# Swapping side chains on a minibinder for a Penicillium HNH protein

Our target is an HNH nuclease domain-containing protein from Penicillium.

Here is its sequence: MSTAEDAHQSDIDGAHLTFETNGLYILLSDRGEKSYTFHWRLYLHQSPTSGTIYHLLNDADPTIWRFEHLPEQTVLNDHALLGALKIGVLVPILQAHFLERLHQIPIVDSVRFRERITCRVWLKEALYALDDEGYIMLSRSVNDIEAEARDLALRNKSLGRRTVIRSCGSQA

And here is the starting minibinder: NPPPDLNSPESKKLQRAFDSSLARYQELLAGNRDDPEGVQQLKDAFTKLSGLVAAFLTPDQLKALREFGADLEAQ

A model of the two together, with the target as the first chain:
């Protein structure tokens, strides 16, 4: 069995993902072959190899969404990850109240976006609040950022790869 | 290179984002003046913010940028 062939397969699968320290990302993960939706998470990269995930889950009851944060995660270990879209940089002093702020985003249907609550809709409300309150600087609408992230995930799923890119709609 | 159109929708959105970011940094400084590492982090972040958006700012916003920069250096 060729060692060079194994290295080639790893490169093709996107095993080399590079995250910037203090970068804030939208992560999109595959929900399975028969799913037409993705799992949407916020990710703050805090050390050379790890960071904190913030998202909603409905795994215990599909009708009830709950907020979860997971510190010290190595996102390269998530084989369902399709892509990451950088939307900002949060230096440590700016991070001080970040968890509390995300926890305060209501887990309810979005009047602003006219959508039922999901992991994606909660993340859209988070982007709006973070931009409005000076944590990030968006140059395009939250809906444009959503479309950009979805297109990244769809393209990567079709091509069997994973990538990390910078949003065209954020000053990061 | 010509300067950006300050009245474009993108420029106006960045102008609003700058106001929000400056207000955030002012609040952080006010609460952390006795934290030298925190103040240094604000100085570094402010330098990056200035570089990203200065070309899009109105004259009043440029004045606010310079005044906050001076406040940071006085720490």
């Amino acid at each position: 069995m060729s060692t060079a062939e194994d290295a080639h397969q790893s490169d093709i699968d996107g095993a080399h993902l590079t995250f910037e320290t203090n970068g804030l990302y939208i992560l999109l993960s595959d929900r399975g072959e028969k799913s037409y939706t993705f799992h949407w998470r916020l990710y703050l990269h805090q050390s050379p190899t790890s960071g904190t995930i913030y998202h909603l889950l409905n795994d215990a009851d599909p009708t009830i969404w709950r907020f979860e944060h997971l510190p010290e995660q190595t996102v390269l270990n998530d084989h369902a990850l399709l892509g990451a879209l950088k939307i900002g940089v949060l230096v440590p002093i700016l991070q001080a109240h970040f968890l509390e702020r995300l926890h305060q985003i209501p887990i309810v249907d979005s009047v602003r976006f006219r959508e039922r609550i999901t992991c994606r809709v909660w993340l859209k409300e988070a982007l709006y609040a973070l931009d409005d309150e000076g944590y990030i600087m968006l140059s395009r609408s939250v809906n444009d950022i959503e479309a950009e992230a979805r297109d990244l995930a769809l393209r990567n799923k079709s091509l069997g790869r994973r990538t990390v890119i910078r949003s065209c709609g954020s000053q990061a | 290179n010509p300067p950006p159109d300050l009245n474009s929708p993108e420029s106006k959105k960045l102008q609003r984002a700058f106001d929000s970011s400056l207000a955030r940094y002012q609040e952080l400084l006010a609460g952390n003046r006795d934290d030298p590492e925190g103040v240094q982090q604000l100085k570094d972040a402010f330098t990056k913010l200035s570089g990203l958006v200065a070309a899009f700012l109105t004259p009043d916003q440029l004045k606010a940028l310079r005044e906050f920069g001076a406040d940071l250096e006085a720490q």

All the structures are computed, and every effect on binding is an estimate that no experiment has checked.

## Mutant 1: R24→Y

In this binder, R24→Y is predicted to reduce binding sharply. In the parent, meaning our best design so far, R24 on helix 1 rests against target L94, G134 and Y135 and hydrogen-bonds to the backbone of target E133. With tyrosine, no reliable bound arrangement emerges. I suspect the rigid ring cannot reproduce arginine's reach to that backbone.

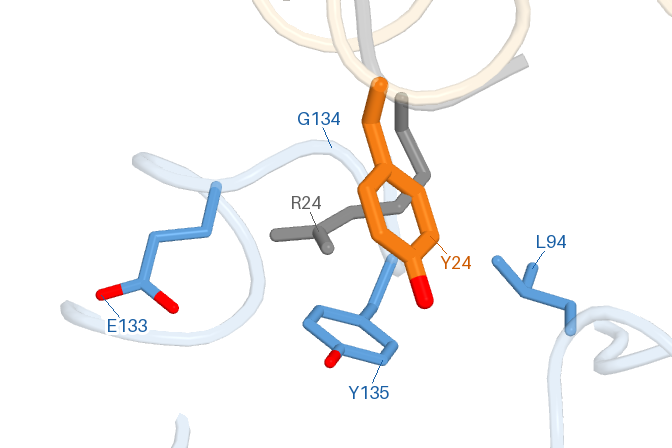
R24→Y is overlaid on the parent's pose, with the old side chain gray, the new one orange, and target L94, E133, G134 and Y135 blue. The close-ups each come from a single predicted structure, whose polar contacts are dashed; the text goes by what most predictions agree on, which may be fewer bonds.

## Mutant 2: L14→Y + S21→Q + R24→I + L42→P

If I had to sum up the prediction for these swaps in a word, it'd be worse, and by a lot. The complex becomes uncertain. In the parent, binder L14 meets target S139 and Q171, and binder S21 grazes target G134 and M137. Isoleucine cannot make R24's side-chain hydrogen bond, and proline may distort helix 2 beside target I93, but we cannot separate these effects.

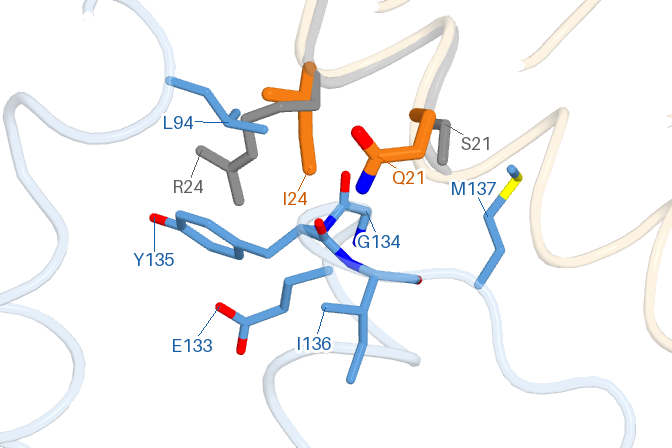
R24→I and S21→Q are overlaid on the parent's pose, near target L94 and E133 through M137.

## Mutant 3: E10→R + L42→A + A45→E + L52→Y

Predicted binding after these swaps is far worse than the parent's, and the binder has no convincing placement. We reverse a charge on helix 1 beside target S139. Along helix 2, we shrink the side chain at target I93, put an acid by hydrophobic target V91, and add a ring near target Q171 and A172. Any of these could contribute.

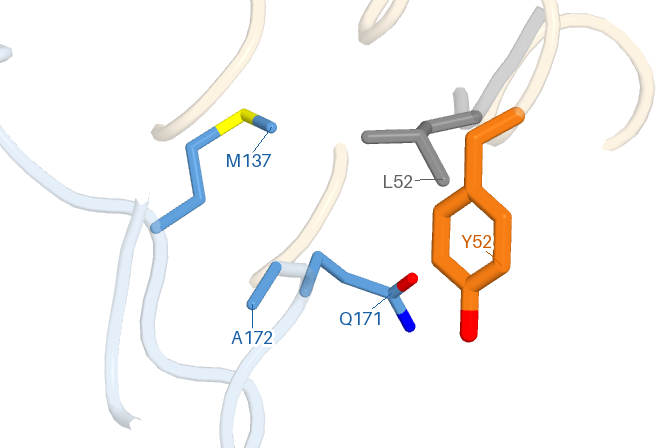
L52→Y is overlaid on the parent's pose, beside target M137, Q171 and A172.

## Mutant 4: K13→Y + A17→M + S20→R + L52→H

So, this mutant versus the parent: the mutant is predicted to bind far more weakly. On helix 1, K13→Y gives up a salt bridge to target D131 and most of its packing along target L138 to R140. Binder M17 still meets target M137, R20 trades a backbone hydrogen bond for salt bridges to target D131 and D132, and H52 on helix 2 only skims the surface.

Elsewhere, binder L14 and A45 lose their packing, while binder Y25 and Q41 gain some. The new salt bridges apparently cannot offset the damage, though no single swap can take the blame.

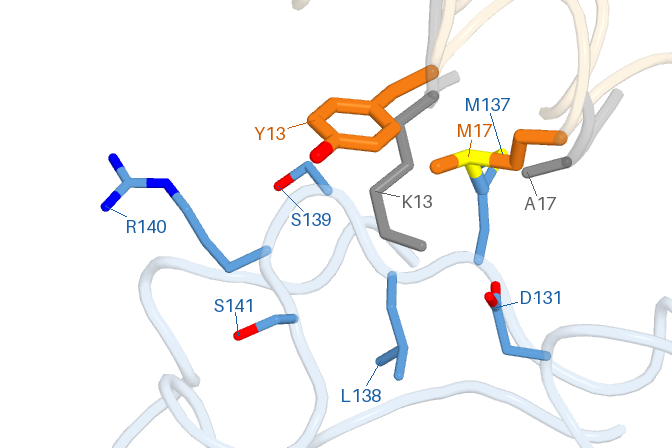
K13→Y and A17→M appear with target D131 and M137 through S141.

## Mutant 5: L42→F

All told, the L42→F mutant is expected to bind the target much more weakly. Both side chains reach from helix 2 to target I93, and binder S21 even gains a hydrogen bond to the backbone of target G134. The contacts do not explain this loss.

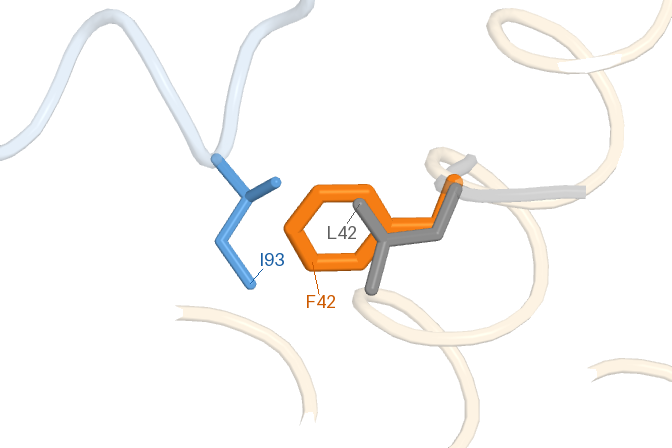
L42→F appears beside target I93.

## Mutant 6: F56→Y

The predicted binding outcome for F56→Y, compared with the parent, is a wash. Neither ring at this helix 2 position keeps in contact with the target, so the added hydroxyl presumably has little to offer. We keep phenylalanine.

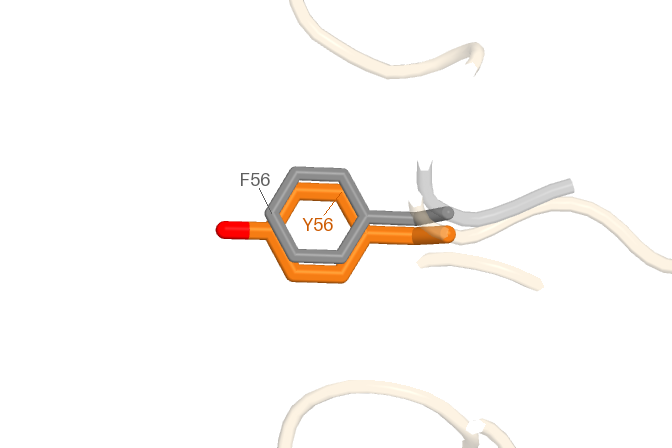
F56→Y is shown with no target residue near enough to draw.

## Mutant 7: Q41→W

In this binder, Q41→W greatly reduces predicted binding. Q41, on helix 2, lies against target P92 and hydrogen-bonds to the backbone of target I93. With tryptophan, the docking is doubtful. A bulky indole probably cannot make that bond in the geometry that glutamine's slim amide allows.

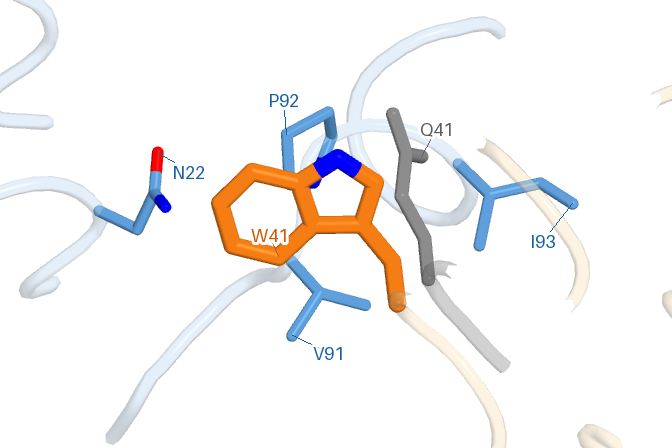
Q41→W appears with target N22, V91, P92 and I93.

## Mutant 8: Q41→L

My one word for Q41→L would be worse, and the predicted drop is large. Again we get no dependable complex. Leucine is close to glutamine in size but has no side-chain group to bond with the backbone of target I93, which suggests that the amide itself matters.

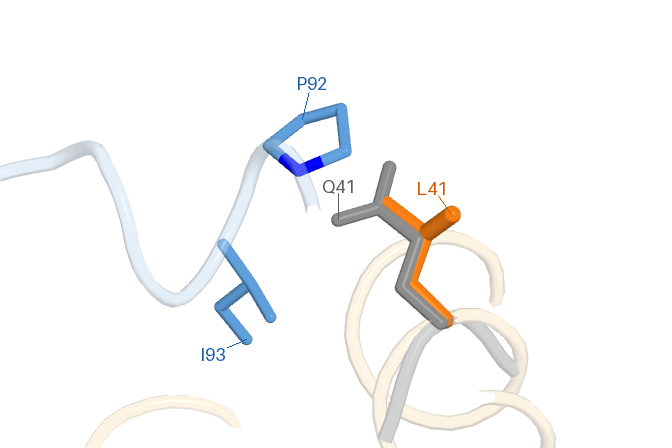
Q41→L is overlaid on the parent's pose, beside target P92 and I93.

## Mutant 9: R24→M + G38→S + Q41→S + L49→F

Modelled binding after these swaps is far worse than the parent's, with no trustworthy pose. Binder R24 and Q41 are both replaced, and losing their bonds to the target backbone is a plausible cause. But helix 2 also changes at G38, near target I93, and at L49, against target M137, so the blame stays open.

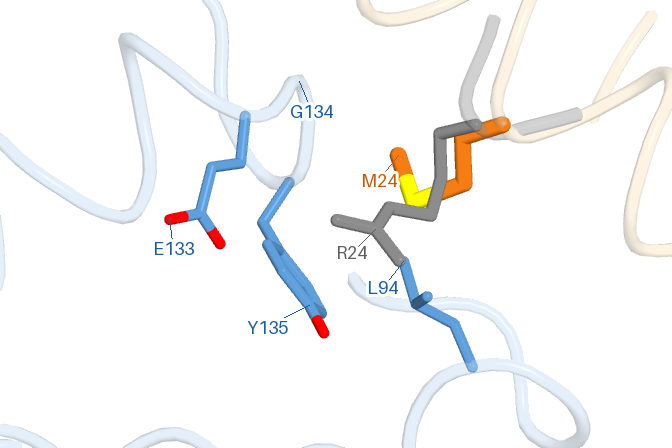
R24→M appears with target L94, E133, G134 and Y135.

## Mutant 10: A17→I + S21→T + N32→Y + Q41→Y

So, this combination versus the parent: it binds far more weakly in the prediction, and its placement is unclear. Binder positions 17 and 21 gain branched side chains near target M137, and the binder's loop gains a ring at 32, beside target I93. Crowding may contribute, as may the loss of Q41's amide.

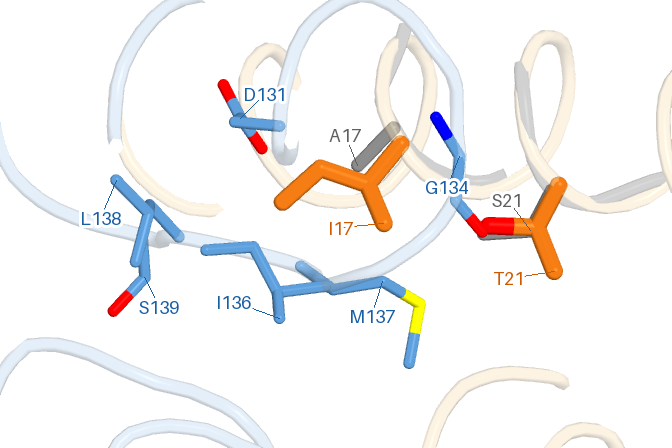
A17→I and S21→T are overlaid on the parent's pose, near target D131, G134 and I136 through S139.

## Mutant 11: L28→Q

All told, the L28→Q mutant is predicted to bind much more weakly. L28, late in helix 1, covers target I93 and L94, and with glutamine the binder finds no clear seat. A polar amide is probably a poor partner for that hydrophobic patch. Our parent is still the starting design.

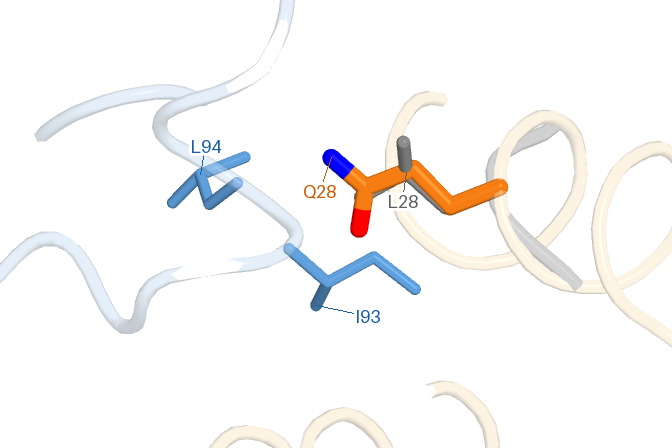
L28→Q is overlaid on the parent's pose, beside target I93 and L94.

## Mutant 12: L65→M

The computed binding outcome for L65→M, relative to the parent, is a gain. Neither residue at this helix 3 position has a lasting contact with the target, so the contacts offer no explanation. Perhaps the binder's own helices settle differently. We carry M65 forward in the new parent.

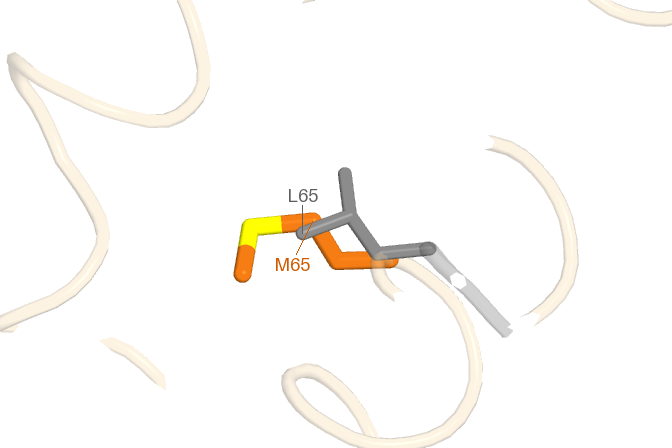
L65→M is shown with no target residue near enough to draw.

## Mutant 13: L14→K

In this binder, L14→K is expected to reduce binding severely. The helix 1 leucine lies near target S139 and Q171, and lysine leaves the bound arrangement unresolved. My inference is that a charge fits poorly here as this particular parent sits on the target.

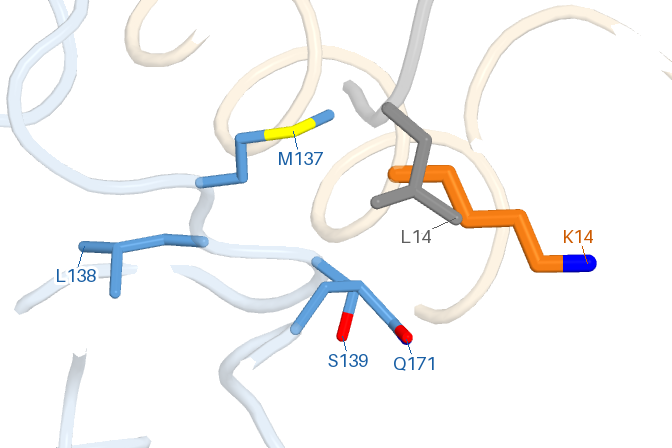
L14→K is overlaid on the parent's pose, near target M137, L138, S139 and Q171.

## Mutant 14: Q41→V

In a word, the prediction for Q41→V is worse, by a wide margin. The parent's Q41 touches target V91 and P92 and still bonds to the backbone of target I93. Short, nonpolar valine cannot supply that bond and yields no credible complex. Larger, similar and smaller replacements now all point to the amide.

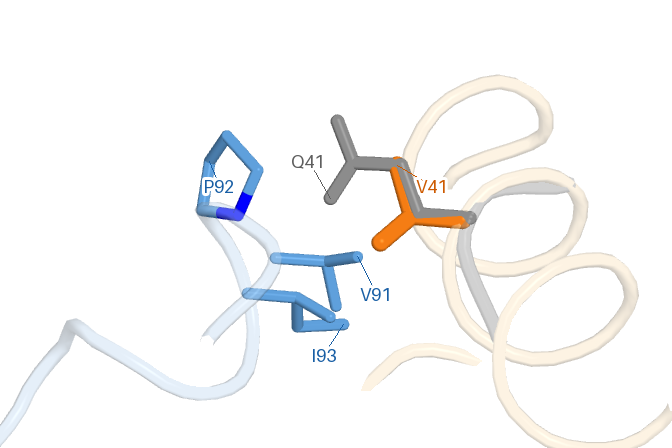
Q41→V is overlaid on the parent's pose, beside target V91, P92 and I93.

## Mutant 15: F56→Y

Predicted binding after F56→Y, now made alongside M65, is on par with the parent's. As before, neither ring engages the target in any sustained way, and we leave the swap behind.

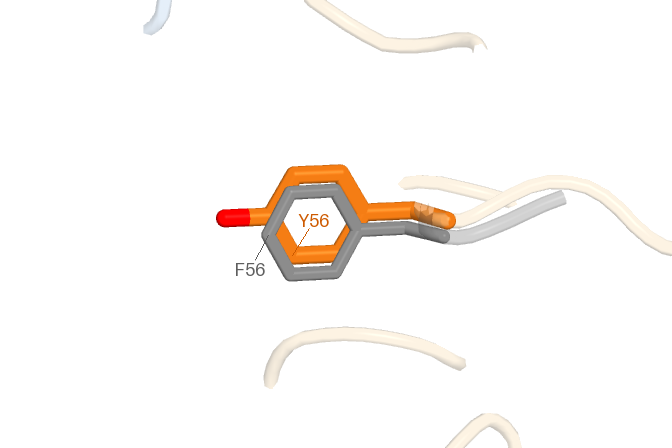
F56→Y is shown, again without any target residue close enough to draw.

## Mutant 16: T58→V

So, T58→V versus the parent: they are predicted to bind about the same. A hydroxyl becomes a methyl in the loop after helix 2, where neither residue holds on to the target. The parent stays.

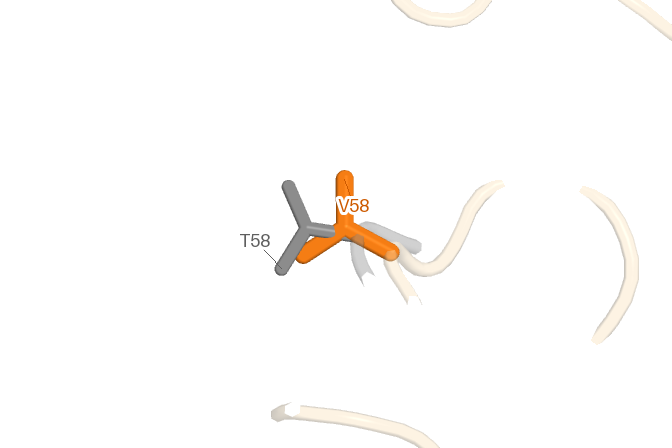
T58→V is shown with no target residue within drawing range.

## Mutant 17: L28→M

All told, the L28→M mutant is predicted to bind the target more strongly. Methionine keeps contact with target I93 and trades target L94 for H97, and the binder shifts. Along helix 1, R16 gains a salt bridge to target D132, S20 settles against target E133, and S21 hydrogen-bonds to that residue's backbone. Binder K13 loses its packing along target L138 to R140.

Methionine is flexible like glutamine but remains hydrophobic, and the benefit may come from the whole helix reseating. This mutant becomes the parent.

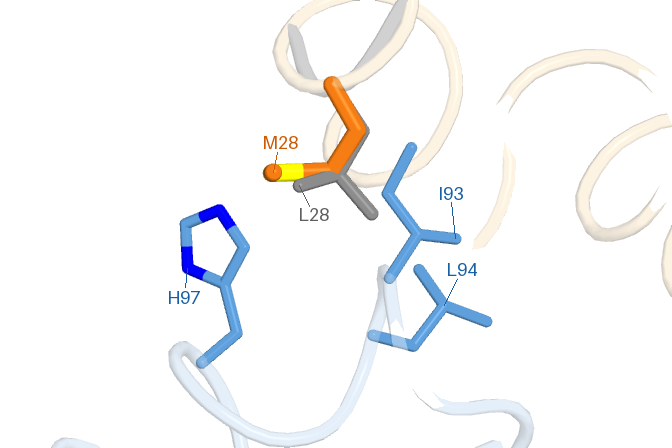
L28→M appears with target I93, L94 and H97, with the old binder overlaid on the new pose.

## Mutant 18: L14→K + S20→H + M28→L + T58→V

The predicted outcome for these swaps, against the parent, is a gain. Binder K14 leans on target M137, which leucine only brushes. H20 stays against target E133 but loses serine's hydrogen bond to its backbone. The restored L28 reaches target I93, L94 and H97 together, while V58 stays off the interface. Binder R24 gains packing with target L94 and a hydrogen bond to target Y135, as binder L42 lets go of L94.

Notice that L14→K alone is very damaging in an earlier parent, and M28→L undoes an improvement. The shifted pose or the accompanying swaps may change what suits these positions, but we cannot credit any one swap. We keep all four.

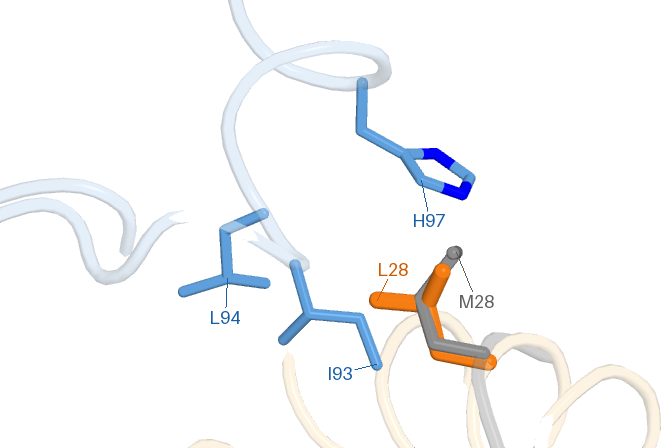
M28→L appears with target I93, L94 and H97.

## The design with L14→K + S20→H + T58→V + L65→M

Mutant 18 is our best design overall, and it is predicted to bind far better than the start, with a confidently modelled interface.

Here is its sequence: NPPPDLNSPESKKKQRAFDHSLARYQELLAGNRDDPEGVQQLKDAFTKLSGLVAAFLVPDQLKAMREFGADLEAQ

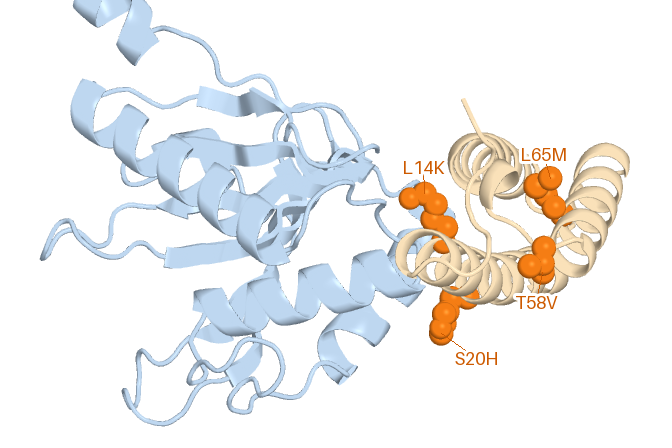
The whole final complex shows the target pale blue and the binder pale orange, with L14→K, S20→H, T58→V and L65→M as orange spheres.

So what does this target want? Around its V91 to H97 stretch, the predictions favor a binder with glutamine at 41 to bond with the backbone, leucine or methionine at 28 to cover the hydrophobic patch, and leucine at 42. They favor arginine at 24, which links that patch to target E133 and Y135.

Along the target's acidic stretch, the favored design pairs binder K13 and R16 with target D131 and D132, and sets binder H20 and S21 against target E133. Binder K14, L52 and V53 surround target M137. These roles rest mainly on modelled contacts, and M65 is favored without any steady contact at all.

The predictions argue against replacing Q41 or R24, putting a polar amide at 28, or putting phenylalanine at 42. They are indifferent to the conservative swaps at 56 and 58, and they accept lysine at 14 only in the final combination, so judge each swap in the parent that will carry it.